Mutating a nanobody against a putative mechanosensitive channel

The target was a putative small-conductance mechanosensitive channel from Sphingomonadaceae.

Target sequence: MLGTVFLYVDPTADVARIRAKLVEVTTANARWDKRVVLLQVTDHRADALELRCLLSARNAGVAFDLRCDVREAMLDFLRTEMPEALVRGRQRIETAEGAAMVPFTRPSDAAG

Starting nanobody, numbered sequentially: EVQLVESGGGLVQAGGSLRLSCVASGINFDLYYMAWYRQPPGNERDWVATIVYDLTFYADSVKGRFTVSRDNAKNTLYLQMNSLEPEDTATYYCWDQPRNIWGQGTLVTVSS

Modelled complex:
């Protein structure tokens, strides 16, 4: 039985590191049936990468619990060890001296 | 294009050993997420073993008798099969999980 967990991360995130953590978290969980653990980038949106985690378990009930365990562990990992991977808004503000990319910049219609 | 080619199958007496190889060709890639499956005559394809980085996992029916290994320098995945039984008779396939690519299979026949 395959279960899916989706994660959404910043487009600049180190996917290889996230992929390695999925393997660590999943292989340490007794609910995993040892057949499938795989993370793939399945979509690129304007502000996020979609990561699909495929996990196998013995049956649907175990698969649901495994998905919950892995989702929580991966979100905790992203929050505490990879905060740069959390989806962020970005705005480029161009000035007479140059351009900079800054997170959480307030929009300015007049400055354009 | 990536291709997987299994080899090393053949006829062997019960209690004997065989070593299967799965050679990847086409482009450079790692073999970190691979599996072996087998299809007994007239039956569905069954999971045999999984390798994720240096971690290996086995179906209960082959645990202790089969060993998966990988040589990335040769782009080759191996399945060492010891203490073979007639029930091990099947076509054996290697599977690259990230690319969802299967080899053509290699037939193993274990006579009693």
């Amino acid at each position: 039985m395959l279960g899916t967990v989706f994660l959404y991360v910043d487009p600049t995130a180190d996917v290889a590191r996230i992929r390695a953590k999925l393997v660590e978290v999943t292989t340490a969980n007794a609910r995993w049936d040892k057949r499938v653990v795989l993370l793939q980038v399945t979509d690129h949106r304007a502000d996020a990468l979609e990561l699909r985690c495929l996990l196998s378990a013995r049956n649907a009930g175990v698969a649901f619990d495994l998905r919950c365990d892995v989702r929580e562990a991966m979100l905790d990992f992203l929050r505490t060890e990879m905060p740069e991977a959390l989806v962020r808004g970005r705005q480029r503000i161009e000035t007479a001296e140059g351009a900079a990319m800054v997170p959480f910049t307030r929009p300015s219609d007049a400055a354009g | 294009e990536v291709q997987l080619v299994e080899s090393g199958g053949g006829l062997v007496q019960a209690g004997g050993s065989l070593r299967l190889s799965c050679v990847a060709s086409g482009i450079n890639f790692d073999l970190y997420y691979m599996a072996w499956y087998r299809q007994p005559p007239g039956n569905e394809r069954d999971w045999v073993a999984t390798i994720v980085y240096d971690l290996t996992f086995y179906a209960d029916s082959v645990k202790g008798r089969f060993t998966v290994s990988r040589d990335n320098a040769k782009n080759t995945l191996y399945l060492q099969m010891n203490s073979l039984e007639p029930e091990d008779t099947a076509t054996y396939y290697c599977w690259d999980q990230p690319r969802n690519i299967w080899g053509q299979g290699t037939l193993v026949t274990v006579s009693s």

All structures and outcomes here are computed predictions, and none was tested by experiment.

The first trial made F57L in the nanobody's CDR2, where the phenylalanine had packed against the target's T27, W32 and K34. The prediction was that binding deteriorated sharply, so the starting design remained the template, the best design so far. The variant had no reliable pose. Leucine is hydrophobic too, but probably could not replace a broad, flat ring.

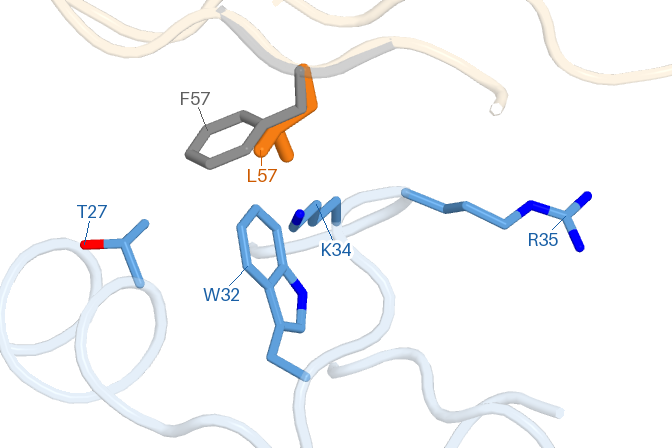
F57L overlaid on the template's pose, with the old side chain gray, the new one orange and target T27, W32, K34 and R35 blue. Each close-up shows one of several predicted models, with close polar atoms joined by dashes; the text goes by what most predictions agree on, which may be fewer bonds.

T50D changed a CDR2 threonine that hydrogen-bonded to the backbone of target K34 and R35. It ranked far below the template in predicted binding and could not be placed with confidence. Despite the basic residues nearby, a carboxylate may be a poor partner here, since it cannot donate a hydrogen bond to backbone.

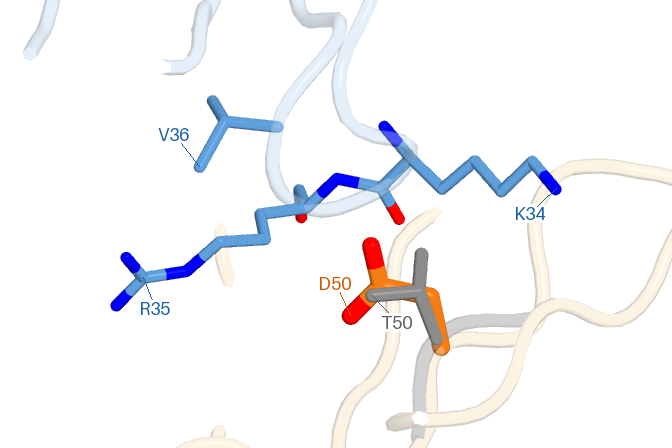
T50D overlaid on the template's pose, beside target K34, R35 and V36.

Y33W enlarged a CDR1 residue that rested on V23 in the target's helix. It was a predicted loss for binding. The tryptophan kept V23 and reached R19, while the nanobody's Y53 picked up A20. The added contacts do not explain the loss, though the bulkier ring may have fitted awkwardly.

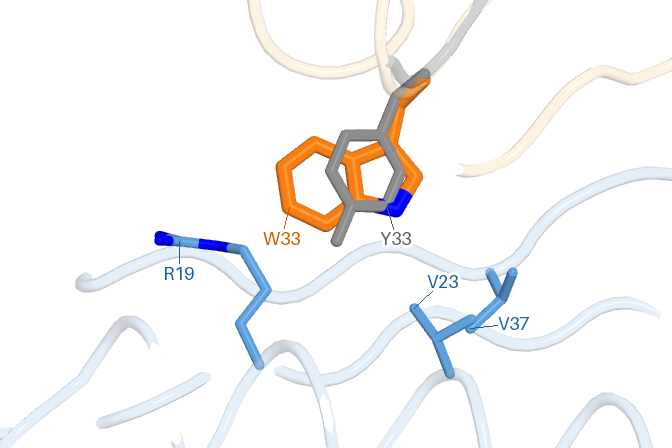
Y33W with target R19, V23 and V37.

T50W put a large ring in place of the threonine bonded to the target's loop backbone. This was predicted to be a much weaker binder than the template. No dependable pose emerged, and I suspect there was too little room so close to the main chain.

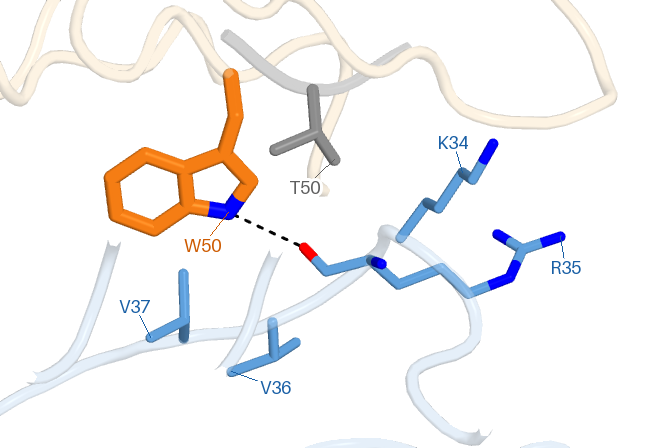
T50W with target K34, R35, V36 and V37.

F57N swapped the ring lying against target T27, W32 and K34 for a small amide. Modelled binding fell steeply, and the pose was uncertain. Asparagine likely offered too little nonpolar surface to the tryptophan and the lysine's aliphatic stem.

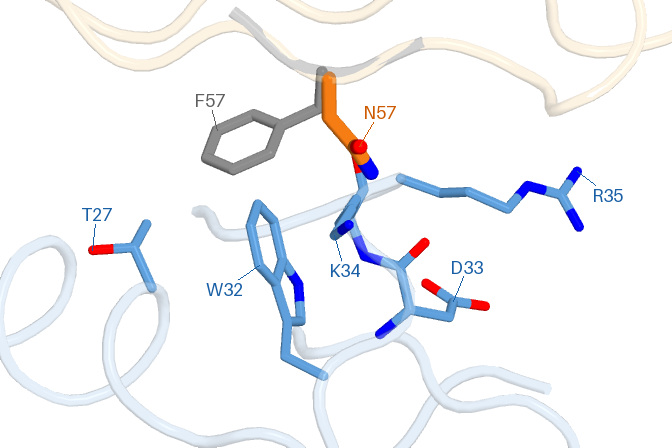
F57N overlaid on the template's pose, near target T27, W32 and K34.

L55N altered the CDR2 leucine that packed on the target's helical T27. The variant ranked below the template in expected binding. Asparagine only grazed V23 and T27, suggesting that a shorter, polar side chain could not maintain the packing.

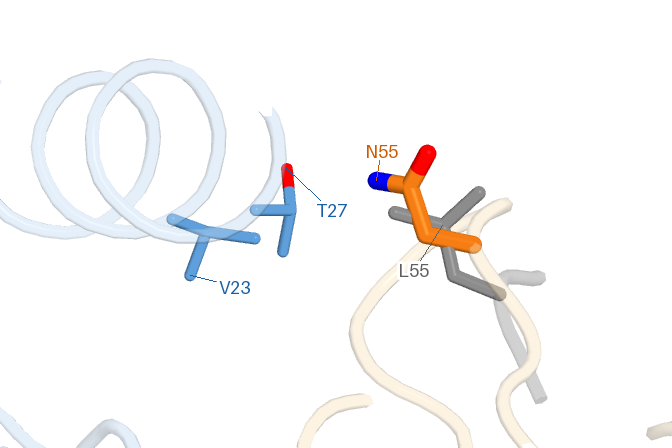
L55N with target V23 and T27.

T50S removed just a methyl from the threonine bonded to target K34 and R35. It was a large predicted loss, with no trustworthy pose. A hydroxyl alone was evidently insufficient; the methyl may fill a small space or hold the hydroxyl in the right orientation.

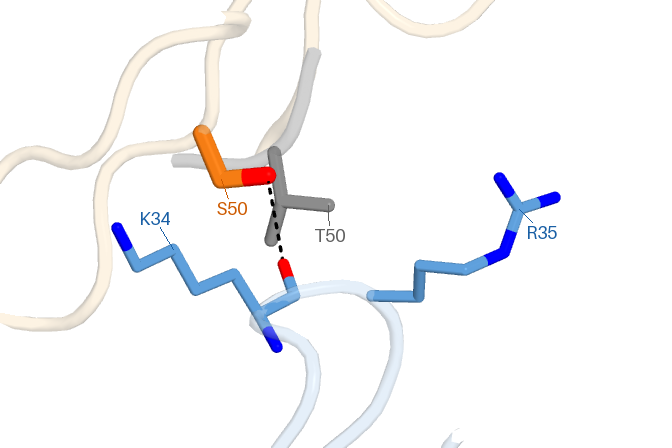
T50S with target K34 and R35.

T50Y replaced that same backbone-bonded threonine with tyrosine. The computed result was a far weaker binder, again without a convincing pose. Tyrosine carries its hydroxyl much farther out, and with aspartate, tryptophan and serine also disfavored, the site seemed to need threonine's particular shape and chemistry.

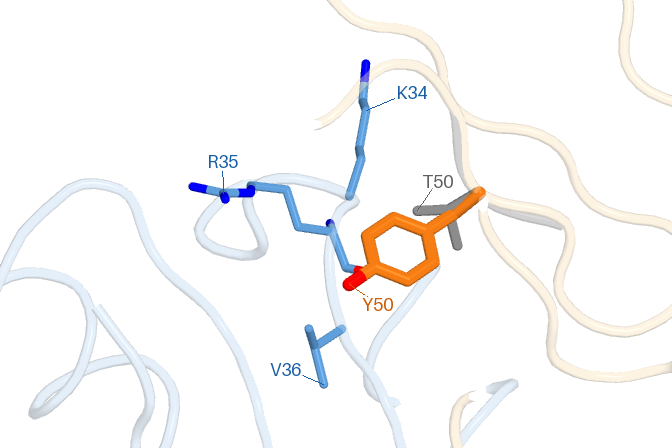
T50Y overlaid on the template's pose, beside target K34, R35 and V36.

F57I put a branched aliphatic residue where the ring met target T27, W32 and K34. Predicted binding deteriorated badly, and the complex was poorly defined. As with leucine, hydrophobicity alone did not appear to be enough.

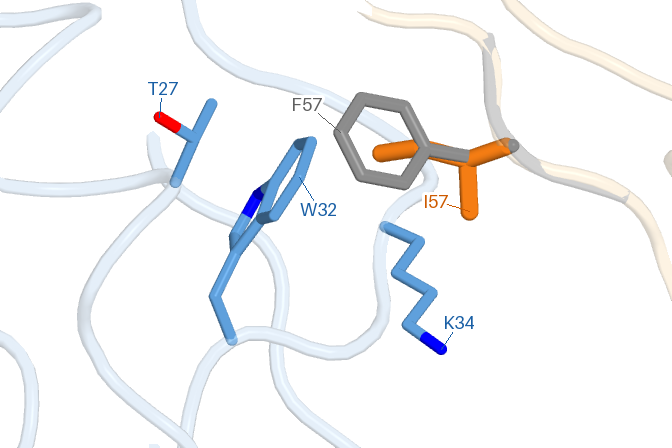
F57I overlaid on the template's pose, near target T27, W32 and K34.

Y33R exchanged the tyrosine on target V23 for a long, charged side chain. It placed below the template as a predicted binder, and its pose was unreliable. Losing the ring and bringing positive charge near the target's R19 could both have contributed.

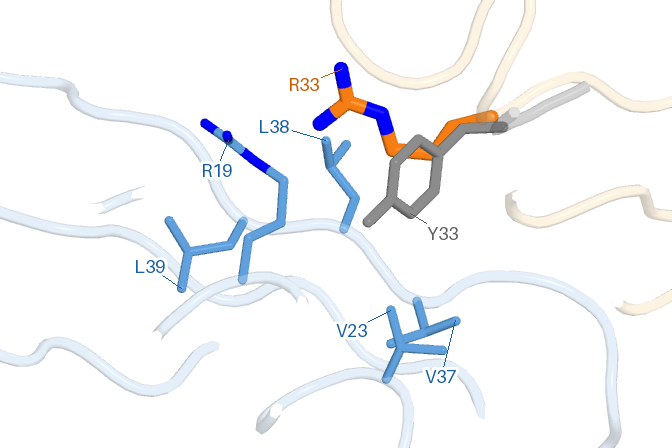
Y33R with target R19, V23, V37 and L38.

F57V shrank the residue covering target T27, W32 and K34. This was a heavy loss for modelled binding, with no settled pose. Valine was presumably too short to span the target's helix and loop.

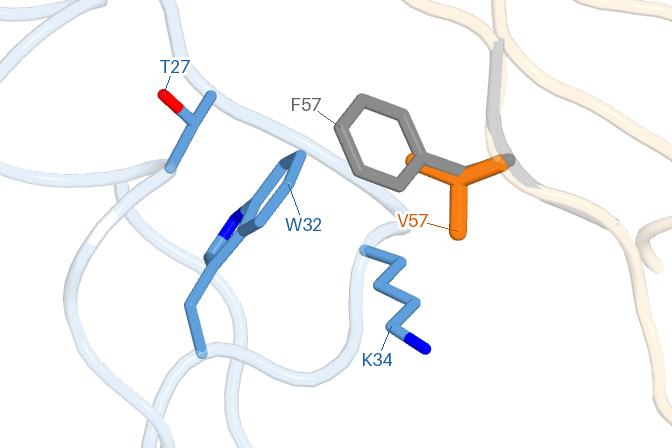
F57V overlaid on the template's pose, near target T27, W32 and K34.

L55I moved the branch point of the leucine resting on target T27. The variant was expected to bind much more weakly than the template, and could not be positioned reliably. Branching next to the backbone may have disturbed the CDR2 turn. Together with L55N, this suggested that shape mattered as well as hydrophobicity.

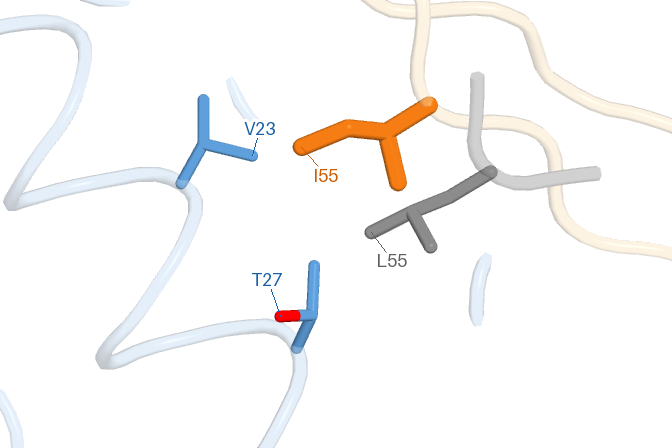
L55I with target V23 and T27.

P98F changed a CDR3 proline that packed on L38 in the target's strand and made a backbone hydrogen bond to Q40. Predicted binding improved greatly, and this variant became the template. Phenylalanine kept both interactions and also packed on R19. The ring probably helped by linking strand and helix, since arginine's long side chain makes a good surface for an aromatic group.

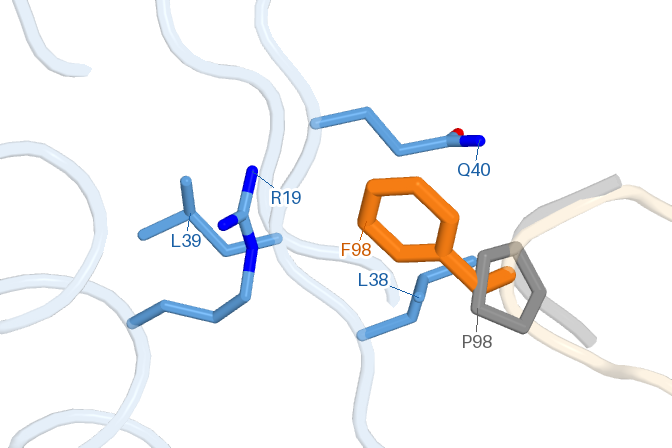
P98F with target R19, L38, L39 and Q40.

F57V was then tried on the new template, again removing the ring from target T27, W32 and K34. It ranked far lower in predicted binding and still lacked a credible pose. The gain in CDR3 apparently could not compensate for losing this CDR2 ring.

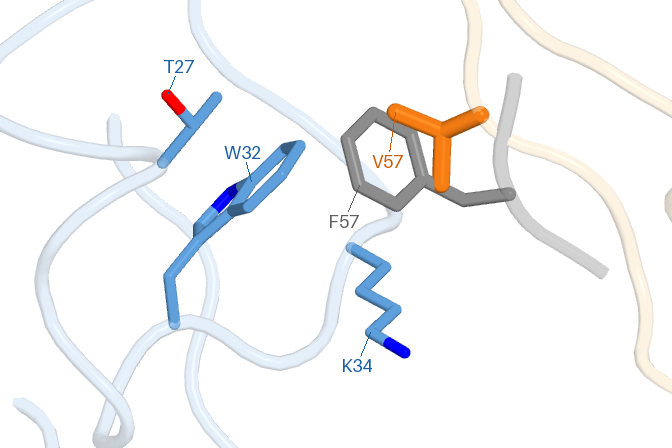
F57V in the P98F background, with target T27, W32 and K34.

Q97M replaced a CDR3 glutamine that hydrogen-bonded to the backbone of target R35. It was a predicted gain for binding and joined P98F in the template. Methionine gave up the hydrogen bond and packed on V36 and L38. These side chains project from the same face of the strand, which likely suited a flexible, nonpolar partner better than an amide.

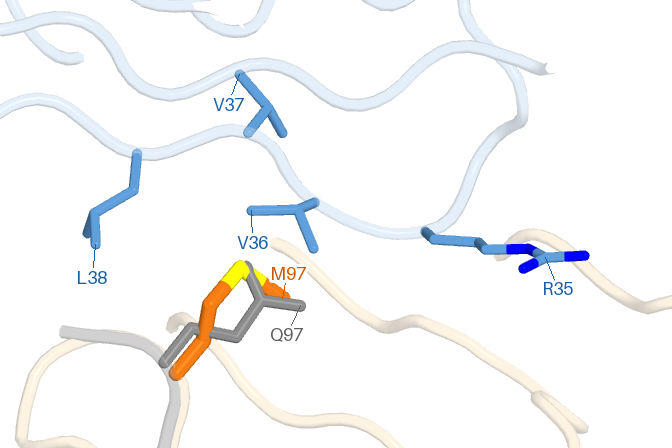
Q97M with target R35, V36, V37 and L38.

Y33H changed the CDR1 tyrosine, which in this template packed on target R19 and L38. The variant was a stronger predicted binder and became the template. Histidine kept both contacts, while the nanobody's Y53 gained A20 and its T50 lost the bond to the R35 backbone. A compact ring may have let the helix settle closer. Y33W had also brought Y53 onto A20, however, so that contact alone cannot explain the gain.

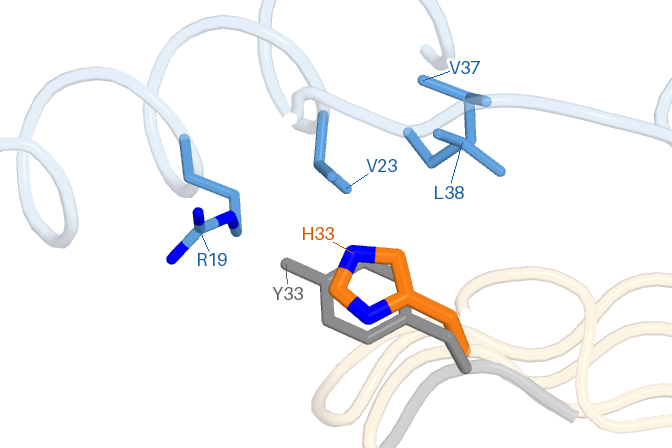
Y33H with target R19, V23, V37 and L38.

F98H altered the phenylalanine that now packed on target R19 and Q40 and bonded to Q40 through its backbone. Computed binding deteriorated, and F98 stayed. Histidine retained the hydrogen bond but lost the packing, although the nanobody's M97 gained V37. The smaller, more polar ring probably covered this surface less well.

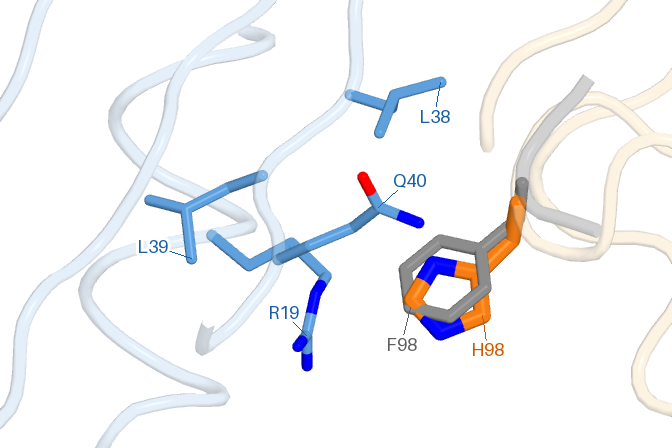
F98H with target R19, L38, L39 and Q40.

W95Q removed a tryptophan at the base of CDR3 that packed on target V36. The variant ranked far below the template in predicted binding. The nanobody adopted a different pose, with the glutamine only brushing L38. The large ring may have both covered V36 and supported CDR3 against the strand.

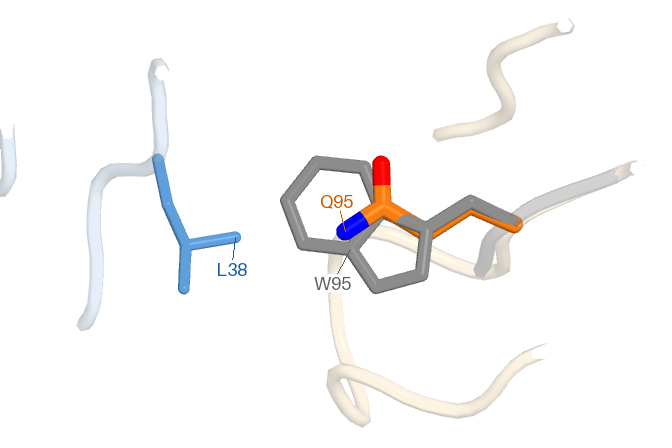
W95Q near target L38, with the earlier nanobody overlaid on the new pose.

The best design overall carried Y33H, Q97M and P98F. It was predicted to bind far better than the starting nanobody, with a confidently modelled interface.

Final nanobody: EVQLVESGGGLVQAGGSLRLSCVASGINFDLYHMAWYRQPPGNERDWVATIVYDLTFYADSVKGRFTVSRDNAKNTLYLQMNSLEPEDTATYYCWDMFRNIWGQGTLVTVSS

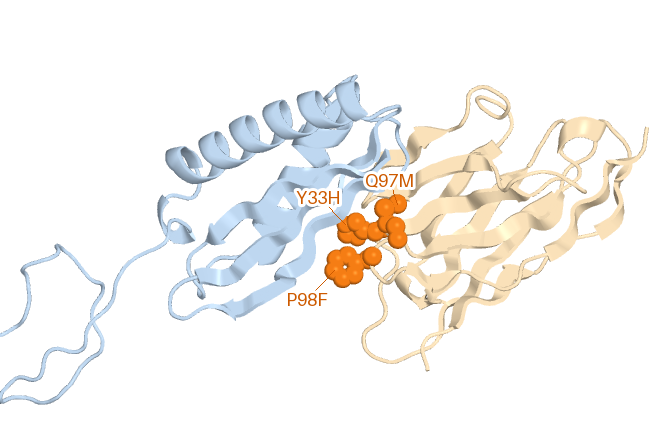
The final complex, with the target pale blue, the nanobody pale orange and the side chains at Y33H, Q97M and P98F as orange spheres.

For this target, the predictions favor a binder that covers the helix from R19 to T27, the adjoining loop and the strand from V36 to Q40. In CDR2 they favor phenylalanine at 57 against target T27, W32 and K34, threonine at 50 bonded to the K34 backbone, and leucine at 55 on T27. The nanobody's W47 on the loop, V52 on V23 and V37, and Y53 on the helix also contributed contacts but were never varied.

Along the target's strand, the predictions favor substantial nonpolar side chains: tryptophan at 95 on V36, methionine at 97 on V36 and L38, and phenylalanine at 98 reaching R19 while its backbone bonds to Q40. At the nanobody's position 33, a compact histidine against target R19 and L38 did best, although tryptophan and arginine were tried there only before CDR3 changed.

The models argue against aliphatic or amide replacements for F57, polar replacements at 55, 95 and 98, and extra bulk or positive charge at 33. Even changes as conservative as T50S and L55I carried large predicted costs, so matching a residue's general chemistry is unlikely to be enough here without matching its shape.